Side-chain swaps in a minibinder for a DUF2247 protein

The binder covers a mostly helical surface of a DUF2247 domain-containing protein from Streptosporangium saharense. Leucines, a cysteine and a phenylalanine form a nonpolar patch there, bordered by glutamates, a glutamine and an arginine. The 78-residue binder meets this surface with two helices.

Target sequence: MIDRMPEIGFTIPADFVWSRVRLHLEDVACGFRMGWLNREGVVSLCLMAVCEGVDDPLFQELAFLLREELCRVDEILGSRQADCRTSDRKAVWLYLSLAWLHENREKVNEPLEVVEALYSDFDHPEALEGFVRYMPAPAGAEVGEAAMLARWRSYLDEQAERYGRK

Starting binder: MSEAERARAEEESKGKRAYLREVRERIRRGEASPYQRVIYRLKANFIRRKAREAFPDDEPKFQAINSLVEEVLSLLSQ

Here is the predicted structure of the unmutated complex.
């Protein structure tokens, strides 16, 4: 097990998410269910969305929870039947997890070991194969750690373009 | 509305009024950033809407909340 992953935690800060992706409510529900967002993170993301003009009643109800009402996040999101295994929901959280890991890689003892754990946890996505240490390099591609780190950065750049947060 | 729903609405009303009093005092002390003033306005309006939904036929209970909302919104307009 990767003991040093907890130094950065599995919880991704709301402002990190907000600066990169505008989540659908189902993505927020999945992030909360899977532990990538805590209660405060959910409220913060919804508040930022409401401030930009999102008028979904559930976003408003989450956004305006008072501190003593935070347990209601569980009630409001727990009744949703979001399928967190869909490719879209997995893709956005995989990206955010890898972006968060990359941002904090100097605080992690073996960042590429954490990449391997994410690769397994997200059911071996092909997009990561170029920077998983035990996978063959892509045909014609440069080998070695520097090449893998470059492909990791390229993946993040491609996802940033996809979500429009460059 | 069930007894449990009424008890919940009453408890939420107490929390909302305490929040609005705290916000009022922060604004009076000049302790609200421009971003916080936007949030306070949005929350105050939301609280008023939910109060009307919770107490549609109980004007005294609605006005206990609404009077604080009006104080906050008045201060934010200055």
């Amino acid at each position: 097990m990767i003991d040093r992953m907890p130094e950065i935690g599995f919880t991704i800060p709301a402002d990190f998410v907000w600066s990169r992706v505008r989540l659908h409510l189902e993505d927020v529900a999945c992030g909360f269910r899977m532990g990538w967002l805590n209660r405060e993170g959910v409220v913060s993301l919804c508040l930022m969305a409401v401030c930009e003009g999102v008028d979904d009643p559930l976003f408003q109800e989450l956004a305006f929870l008072l501190r003593e009402e935070l347990c209601r996040v569980d009630e409001i999101l727990g009744s949703r039947q979001a399928d967190c295994r869909t490719s879209d929901r997995k893709a956005v959280w995989l990206y955010l997890s890898l972006a968060w890991l990359h941002e904090n890689r100097e605080k992690v003892n073996e960042p590429l070991e954490v990449v391997e754990a994410l690769y397994s946890d997200f059911d071996h996505p092909e997009a990561l194969e170029g920077f998983v240490r035990y996978m063959p390099a892509p045909a014609g591609a440069e080998v070695g750690e520097a090449a893998m780190l470059a492909r990791w950065r390229s993946y993040l750049d491609e996802q940033a373009e996809r979500y429009g947060r460059k | 509305m069930s007894e449990a729903e009424r008890a919940r609405a009453e408890e939420e009303s107490k929390g909302k009024r305490a929040y609005l009093r705290e916000v009022r005092e922060r604004i009076r002390r000049g302790e609200a950033s421009p971003y916080q003033r936007v949030i306070y306005r949005l929350k105050a309006n939301f609280i008023r809407r939910k109060a009307r939904e919770a107490f549609p036929d109980d004007e005294p209970k609605f006005q206990a909340i609404n009077s604080l909302v009006e104080e906050v919104l008045s201060l934010l307009s200055q």

All structures and outcomes here are computed, not measured in an assay. Each step makes swaps in the reference, the best binder so far, and is compared with it. The starting binder is the first reference.

1. Which word fits the predicted binding of p.Gly15His/p.Lys16Leu: stronger or weaker? Weaker, by a wide margin. In the binder's first helix, Gly15 grazes target Leu66 and Glu68, while Lys16 rests against Leu66 and forms a salt bridge with Glu69. The variant cannot be placed reliably on the target. Leucine cannot pair with an acid, and histidine may crowd the spot glycine leaves open, so either swap could be responsible.

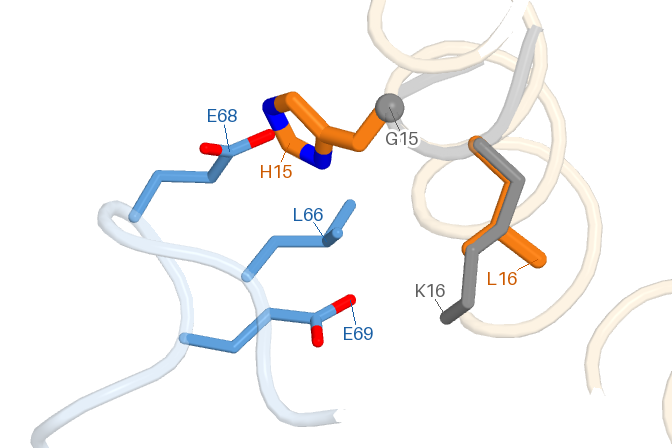
The p.Gly15His/p.Lys16Leu variant is laid onto the earlier pose near Leu66, Glu68 and Glu69, with old side chains gray, new ones orange and target residues blue. Each close-up shows one of several predicted models, with close polar atoms joined by dashes; a bond that most other predictions lack is treated as absent in the text.

2. Could p.Arg8Ala/p.Arg49Tyr cost the binder some of its grip? Yes, the predicted grip loosens sharply. Binder Arg8, in the first helix, bridges to target Glu75 despite the like charge of nearby Arg72. Binder Arg49, in the second, hydrogen-bonds to target Gln60. No dependable pose emerges after the swaps, perhaps because two long-reaching polar links go at once.

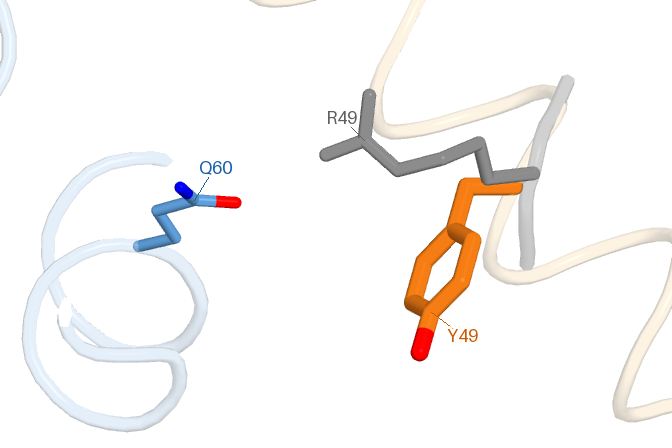
The p.Arg49Tyr swap is shown beside target Gln60.

3. At a best estimate, does p.Lys43Ser/p.Lys50Ala strengthen, weaken or preserve binding? It greatly weakens it, by this prediction. In the binder's second helix, Lys43 lies against target Phe64, while Lys50 has no lasting partner on the target. The variant's placement is uncertain. Serine is probably too short to cover the ring as lysine's carbon chain does, though a role for Lys50 cannot be excluded.

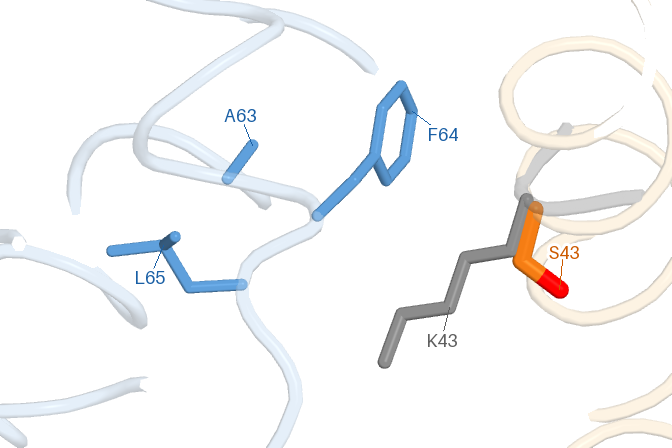
The p.Lys43Ser swap is laid onto the earlier pose near target Ala63, Phe64 and Leu65.

4. Is p.Tyr19His/p.Lys43Arg expected to bind more strongly or more weakly? More strongly, and it becomes the reference, with both swaps carried forward. Binder His19, in the first helix, leans on target Leu66 as tyrosine did, and Arg43 takes over lysine's contact with target Phe64. Arginine's flat end can suit an aromatic neighbor, but the partners are unchanged, so the contacts do not explain the gain or assign it to either swap.

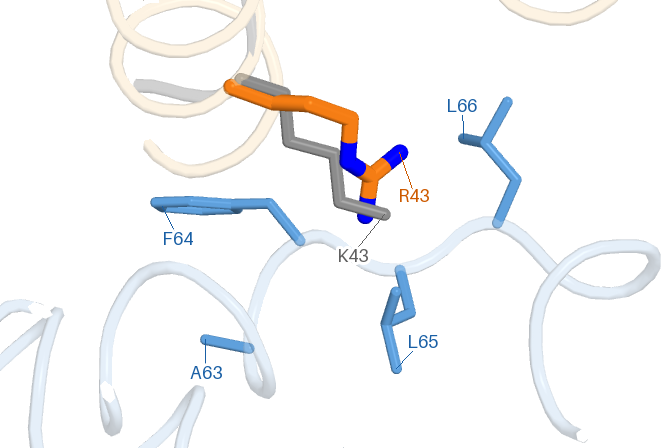
The p.Lys43Arg swap is shown with target Ala63, Phe64, Leu65 and Leu66.

5. Might p.Lys16Asp/p.His19Phe loosen the binder's hold? Yes, the modelled hold is far looser. Both binder positions touch target Leu66 in the reference, and Lys16 also pairs with target Glu69. The variant settles into no trustworthy pose. Aspartate would bring a negative charge toward that glutamate, a plausible source of repulsion, while the effect of phenylalanine alone is unknown.

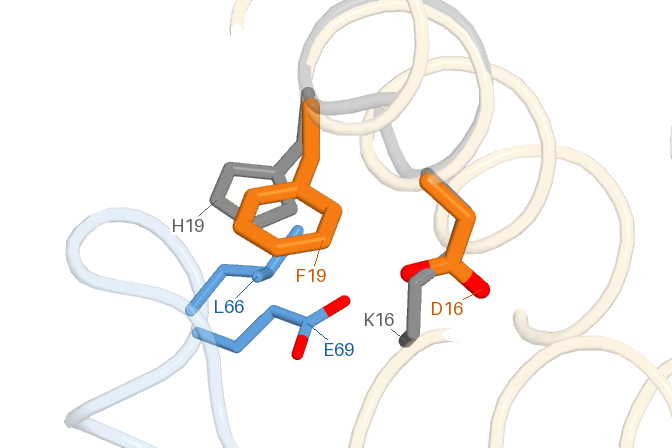
The p.Lys16Asp/p.His19Phe variant is laid onto the earlier pose beside target Leu66 and Glu69.

6. Would you estimate that p.Arg8Met/p.Tyr35Phe strengthens, weakens or preserves binding? The computed binding is much weaker. Binder Met8 finds no steady partner where arginine paired with target Glu75. In the binder's second helix, Phe35 sits against target Cys51 just as tyrosine did. The lost salt bridge is the visible change, although the missing tyrosine hydroxyl may also matter.

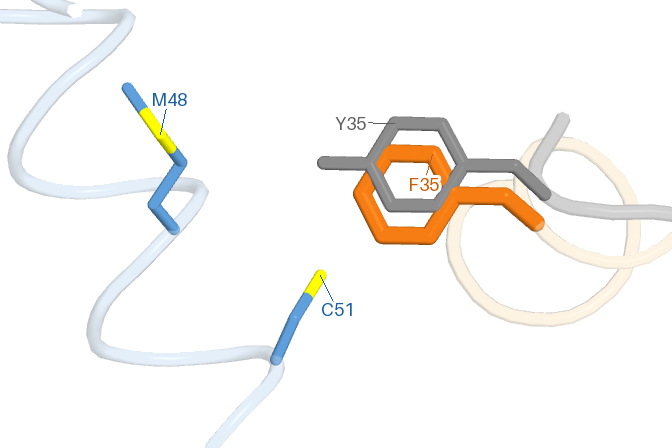
The p.Tyr35Phe swap is shown near target Met48 and Cys51.

7. Stronger or weaker: which describes p.Arg8Tyr/p.Arg43Trp? Far weaker, in the prediction. The binder's arginines reach target Glu75 and Phe64 respectively, and with aromatic rings in their place its position becomes uncertain. Tyrosine cannot supply the positive charge for Glu75, and tryptophan may be too bulky beside Phe64.

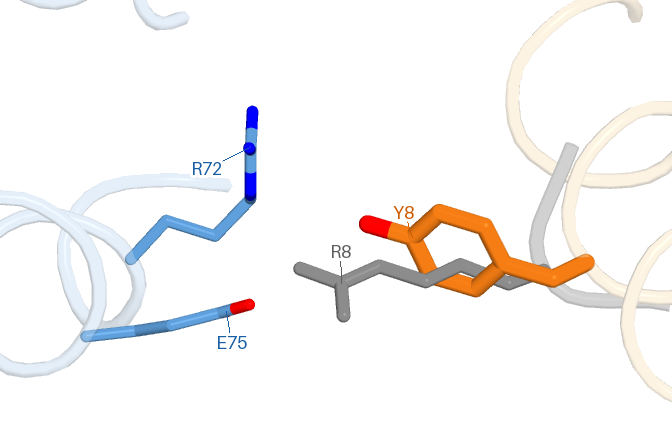
The p.Arg8Tyr swap is shown beside target Arg72 and Glu75.

8. Could p.Glu12Ser/p.Tyr35Phe take away some grip? Yes, the predicted grip loosens. Binder Glu12, in the first helix, brushes target Glu69 and Arg72, whereas the shorter serine brushes only Glu69. Binder Phe35 again keeps its contact with target Cys51. Losing an acid near Arg72 may hurt, but both variants containing Phe35 fare worse, so the tyrosine hydroxyl remains a suspect too.

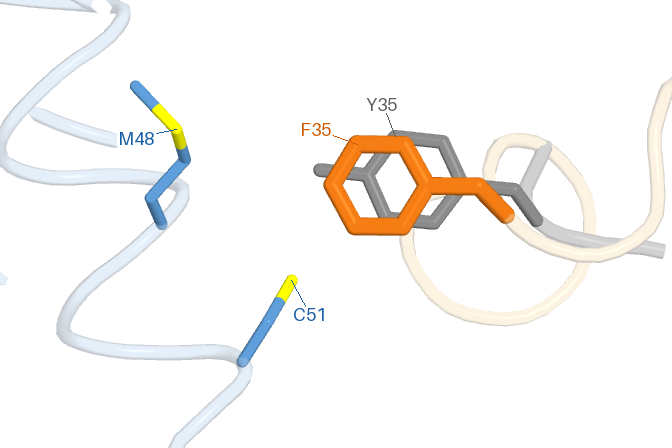
The p.Tyr35Phe swap is shown with target Met48 and Cys51.

9. What is your estimate for p.Leu42Phe/p.Phe46Tyr: binding strengthened, weakened or preserved? Weakened, with a large predicted loss. Both positions are in the binder's second helix. Phe42 retains leucine's contacts with target Cys51 and Phe64, while Tyr46 keeps target Gln60 and Phe64 but loses Glu61. Both side chains grow, which may spoil a close fit, though these modest contact changes hardly explain so large a drop.

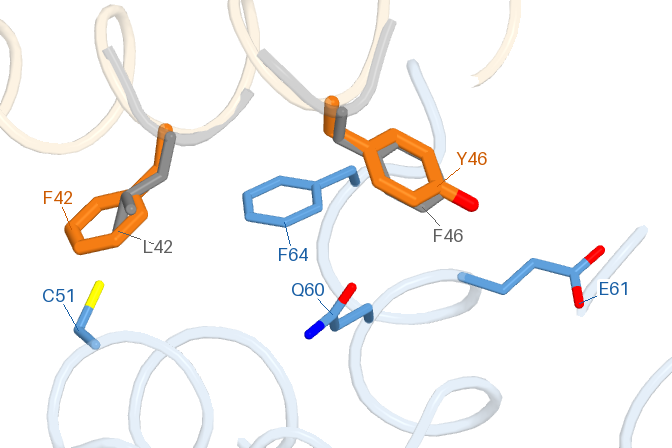
The p.Leu42Phe/p.Phe46Tyr swaps are shown among target Cys51, Gln60, Glu61 and Phe64.

10. Should p.Glu12Lys/p.Lys16Ile be called a stronger or a weaker binder? Much weaker, as modelled, and with no reliable placement. Isoleucine removes the charge that binder Lys16 offers target Glu69. Binder Lys12 might in principle replace it, but would also put a positive charge near target Arg72. Shifting the lysine one helical turn does not appear to compensate.

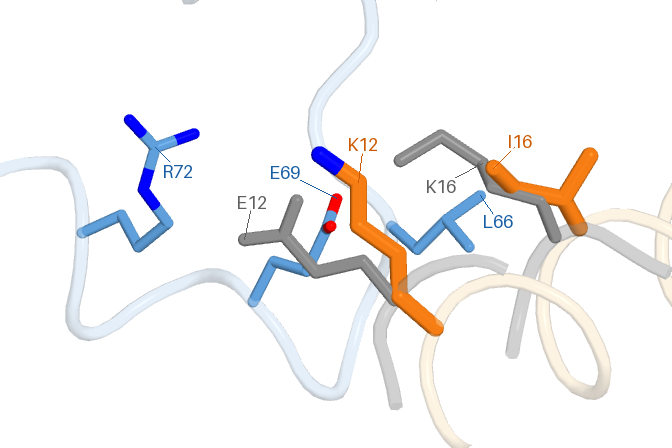
The p.Glu12Lys/p.Lys16Ile swaps are shown near target Leu66, Glu69 and Arg72.

11. Does p.Arg8Gly/p.Leu42Val put the binder's grip at risk? Yes, the expected grip falls steeply, and the pose is left in doubt. Glycine gives up the bridge from binder Arg8 to target Glu75. Valine has less reach than binder Leu42, which nestles against target Cys51 and Phe64. Both new residues also favor helices less, so the binder's own shape could suffer.

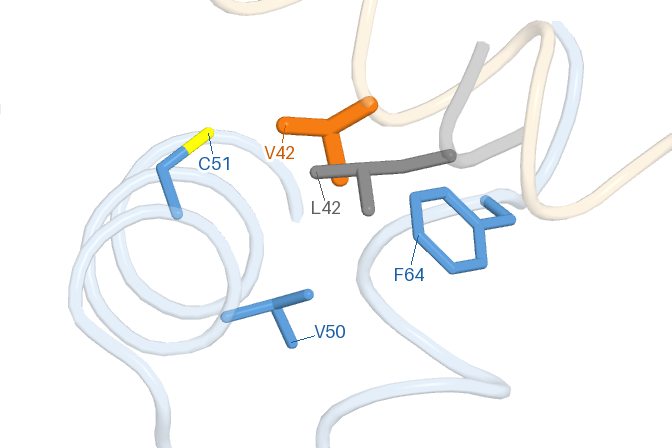
The p.Leu42Val swap is shown beside target Val50, Cys51 and Phe64.

12. By your best guess, does p.Lys16Arg/p.Arg43Glu strengthen, weaken or preserve binding? It strengthens predicted binding, and both swaps enter the new reference. Binder Glu43 still lies against target Phe64, so that contact needs no positive charge. Binder Arg16 gives up lysine's contacts with target Leu66 and Glu69 and sits near the like charge of Arg72, which hardly explains a gain. However, binder Glu12 now forms a salt bridge with Arg72, and this rearrangement may help.

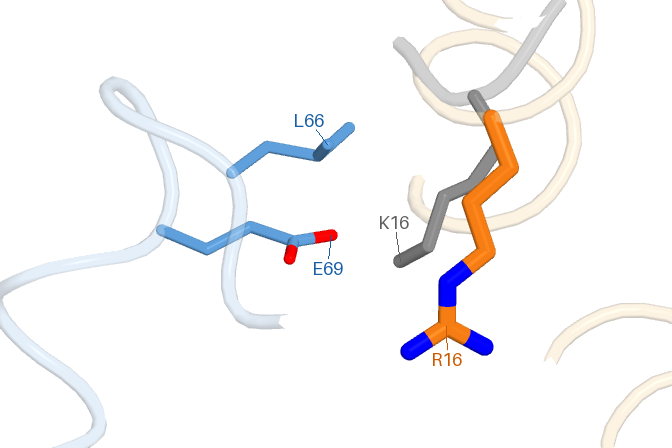
The p.Lys16Arg swap is shown near target Leu66 and Glu69.

13. Pick a word for the binding of p.Glu12Ile/p.Glu43Arg: stronger or weaker? Neither; it is predicted to be about equal, and the reference stays. Binder Ile12 loses the bridge to target Arg72 and only skims Glu69, while Arg43 keeps the contact with target Phe64. Meanwhile binder Arg16 gains a salt bridge with Glu69, so one ion pair may be standing in for another.

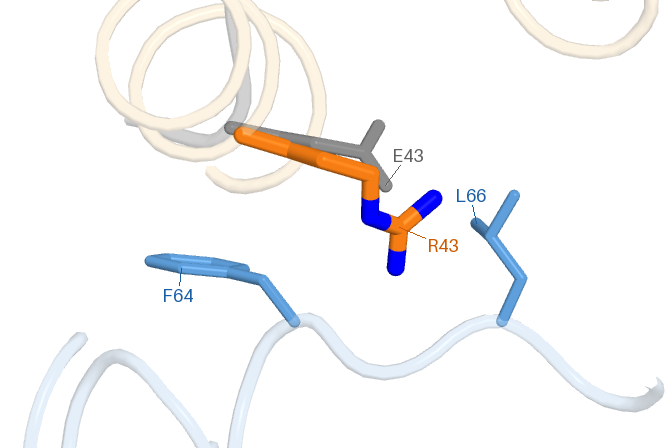
The p.Glu43Arg swap is shown with target Phe64 and Leu66.

14. Could p.Glu43Ile/p.Phe46Gln reduce the binder's hold? Yes, the computed hold drops greatly. Binder Glu43 touches target Phe64, and binder Phe46 spreads across Gln60, Glu61 and Phe64. The variant has no convincing pose. Glutamine lacks the ring's broad nonpolar face, and branched isoleucine may fit poorly where a flexible chain lay.

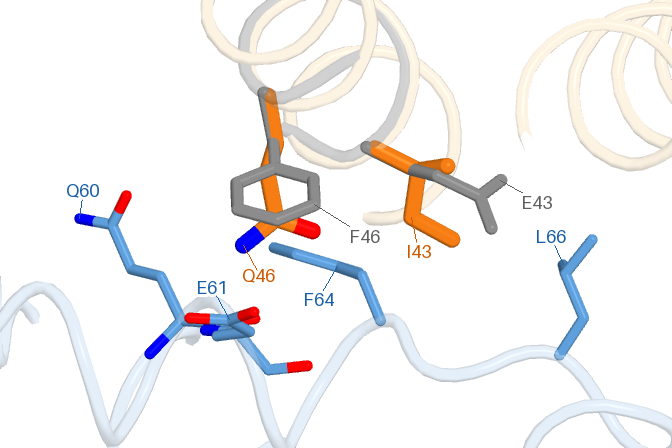
The p.Glu43Ile/p.Phe46Gln variant is laid onto the earlier pose near target Gln60, Glu61, Phe64 and Leu66.

15. Is p.Arg17Ala/p.Ala44Ser likely to strengthen, weaken or preserve binding? It roughly preserves it, by this prediction, and the swaps are not kept. Binder positions 17 and 44, in the first and second helices, make no sustained contact with the target before or after, which probably explains the tolerance.

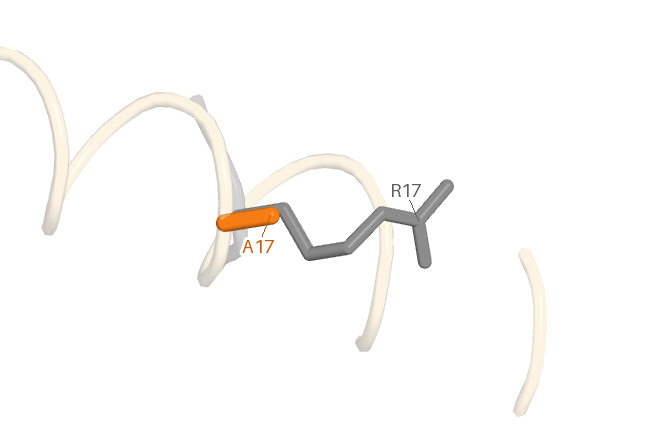
The p.Arg17Ala swap is shown, with no target residue close enough to be drawn.

16. Which suits the binding of p.Arg16Lys/p.Phe46Leu, stronger or weaker? Weaker by far, as predicted, with the placement unresolved. Binder Arg16 had been near target Arg72, and Phe46 had covered target Gln60, Glu61 and Phe64. Lysine at 16 is compatible with earlier references, so suspicion falls on the smaller leucine, though neither swap is tested alone.

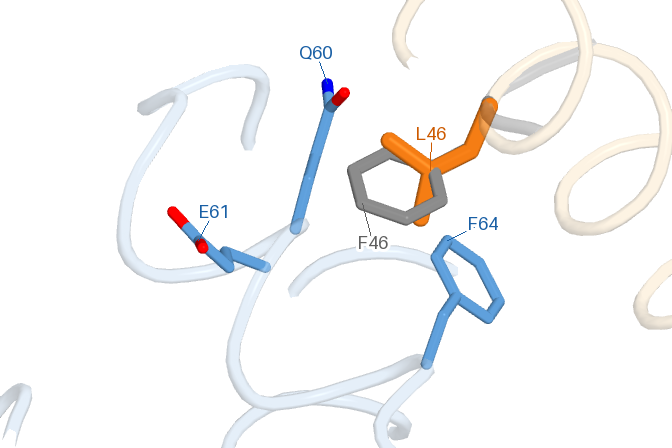
The p.Phe46Leu swap is laid onto the earlier pose beside target Gln60, Glu61 and Phe64.

The best design overall is the reference from step 12, which differs from the start by p.Lys16Arg/p.Tyr19His/p.Lys43Glu. Its predicted binding is far stronger than the starting binder's, and its interface is modelled with confidence.

Final binder: MSEAERARAEEESKGRRAHLREVRERIRRGEASPYQRVIYRLEANFIRRKAREAFPDDEPKFQAINSLVEEVLSLLSQ

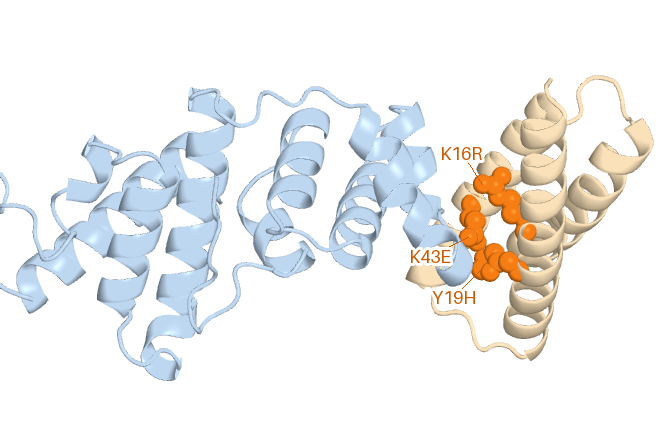
The final complex shows the target in pale blue and the binder in pale orange, with side chains that differ from the start as orange spheres.

What does this target want from a binder? Since every step pairs two swaps, preferences at single positions remain inferences. On the binder's second helix, the predictions favor Tyr35 and Leu42 against target Cys51, the unvaried Ile39 against Leu47, and Phe46 across Gln60, Glu61 and Phe64, with Arg49 hydrogen-bonding to Gln60. Binder position 43 appears to want an unbranched, flexible side chain beside target Phe64, and either charge can serve.

On the first helix, the predictions favor Arg8 paired with target Glu75, a long positive side chain at 16 near Glu69 and Arg72, and His19 against Leu66. Binder Glu12 pairs with target Arg72, though it seems replaceable when Arg16 reaches Glu69.

The predictions argue against removing Arg8, putting nonpolar or acidic residues at 16, resizing Leu42, replacing Phe46, or placing serine, isoleucine or tryptophan at 43. Every variant with one of those changes shows a large loss in predicted binding.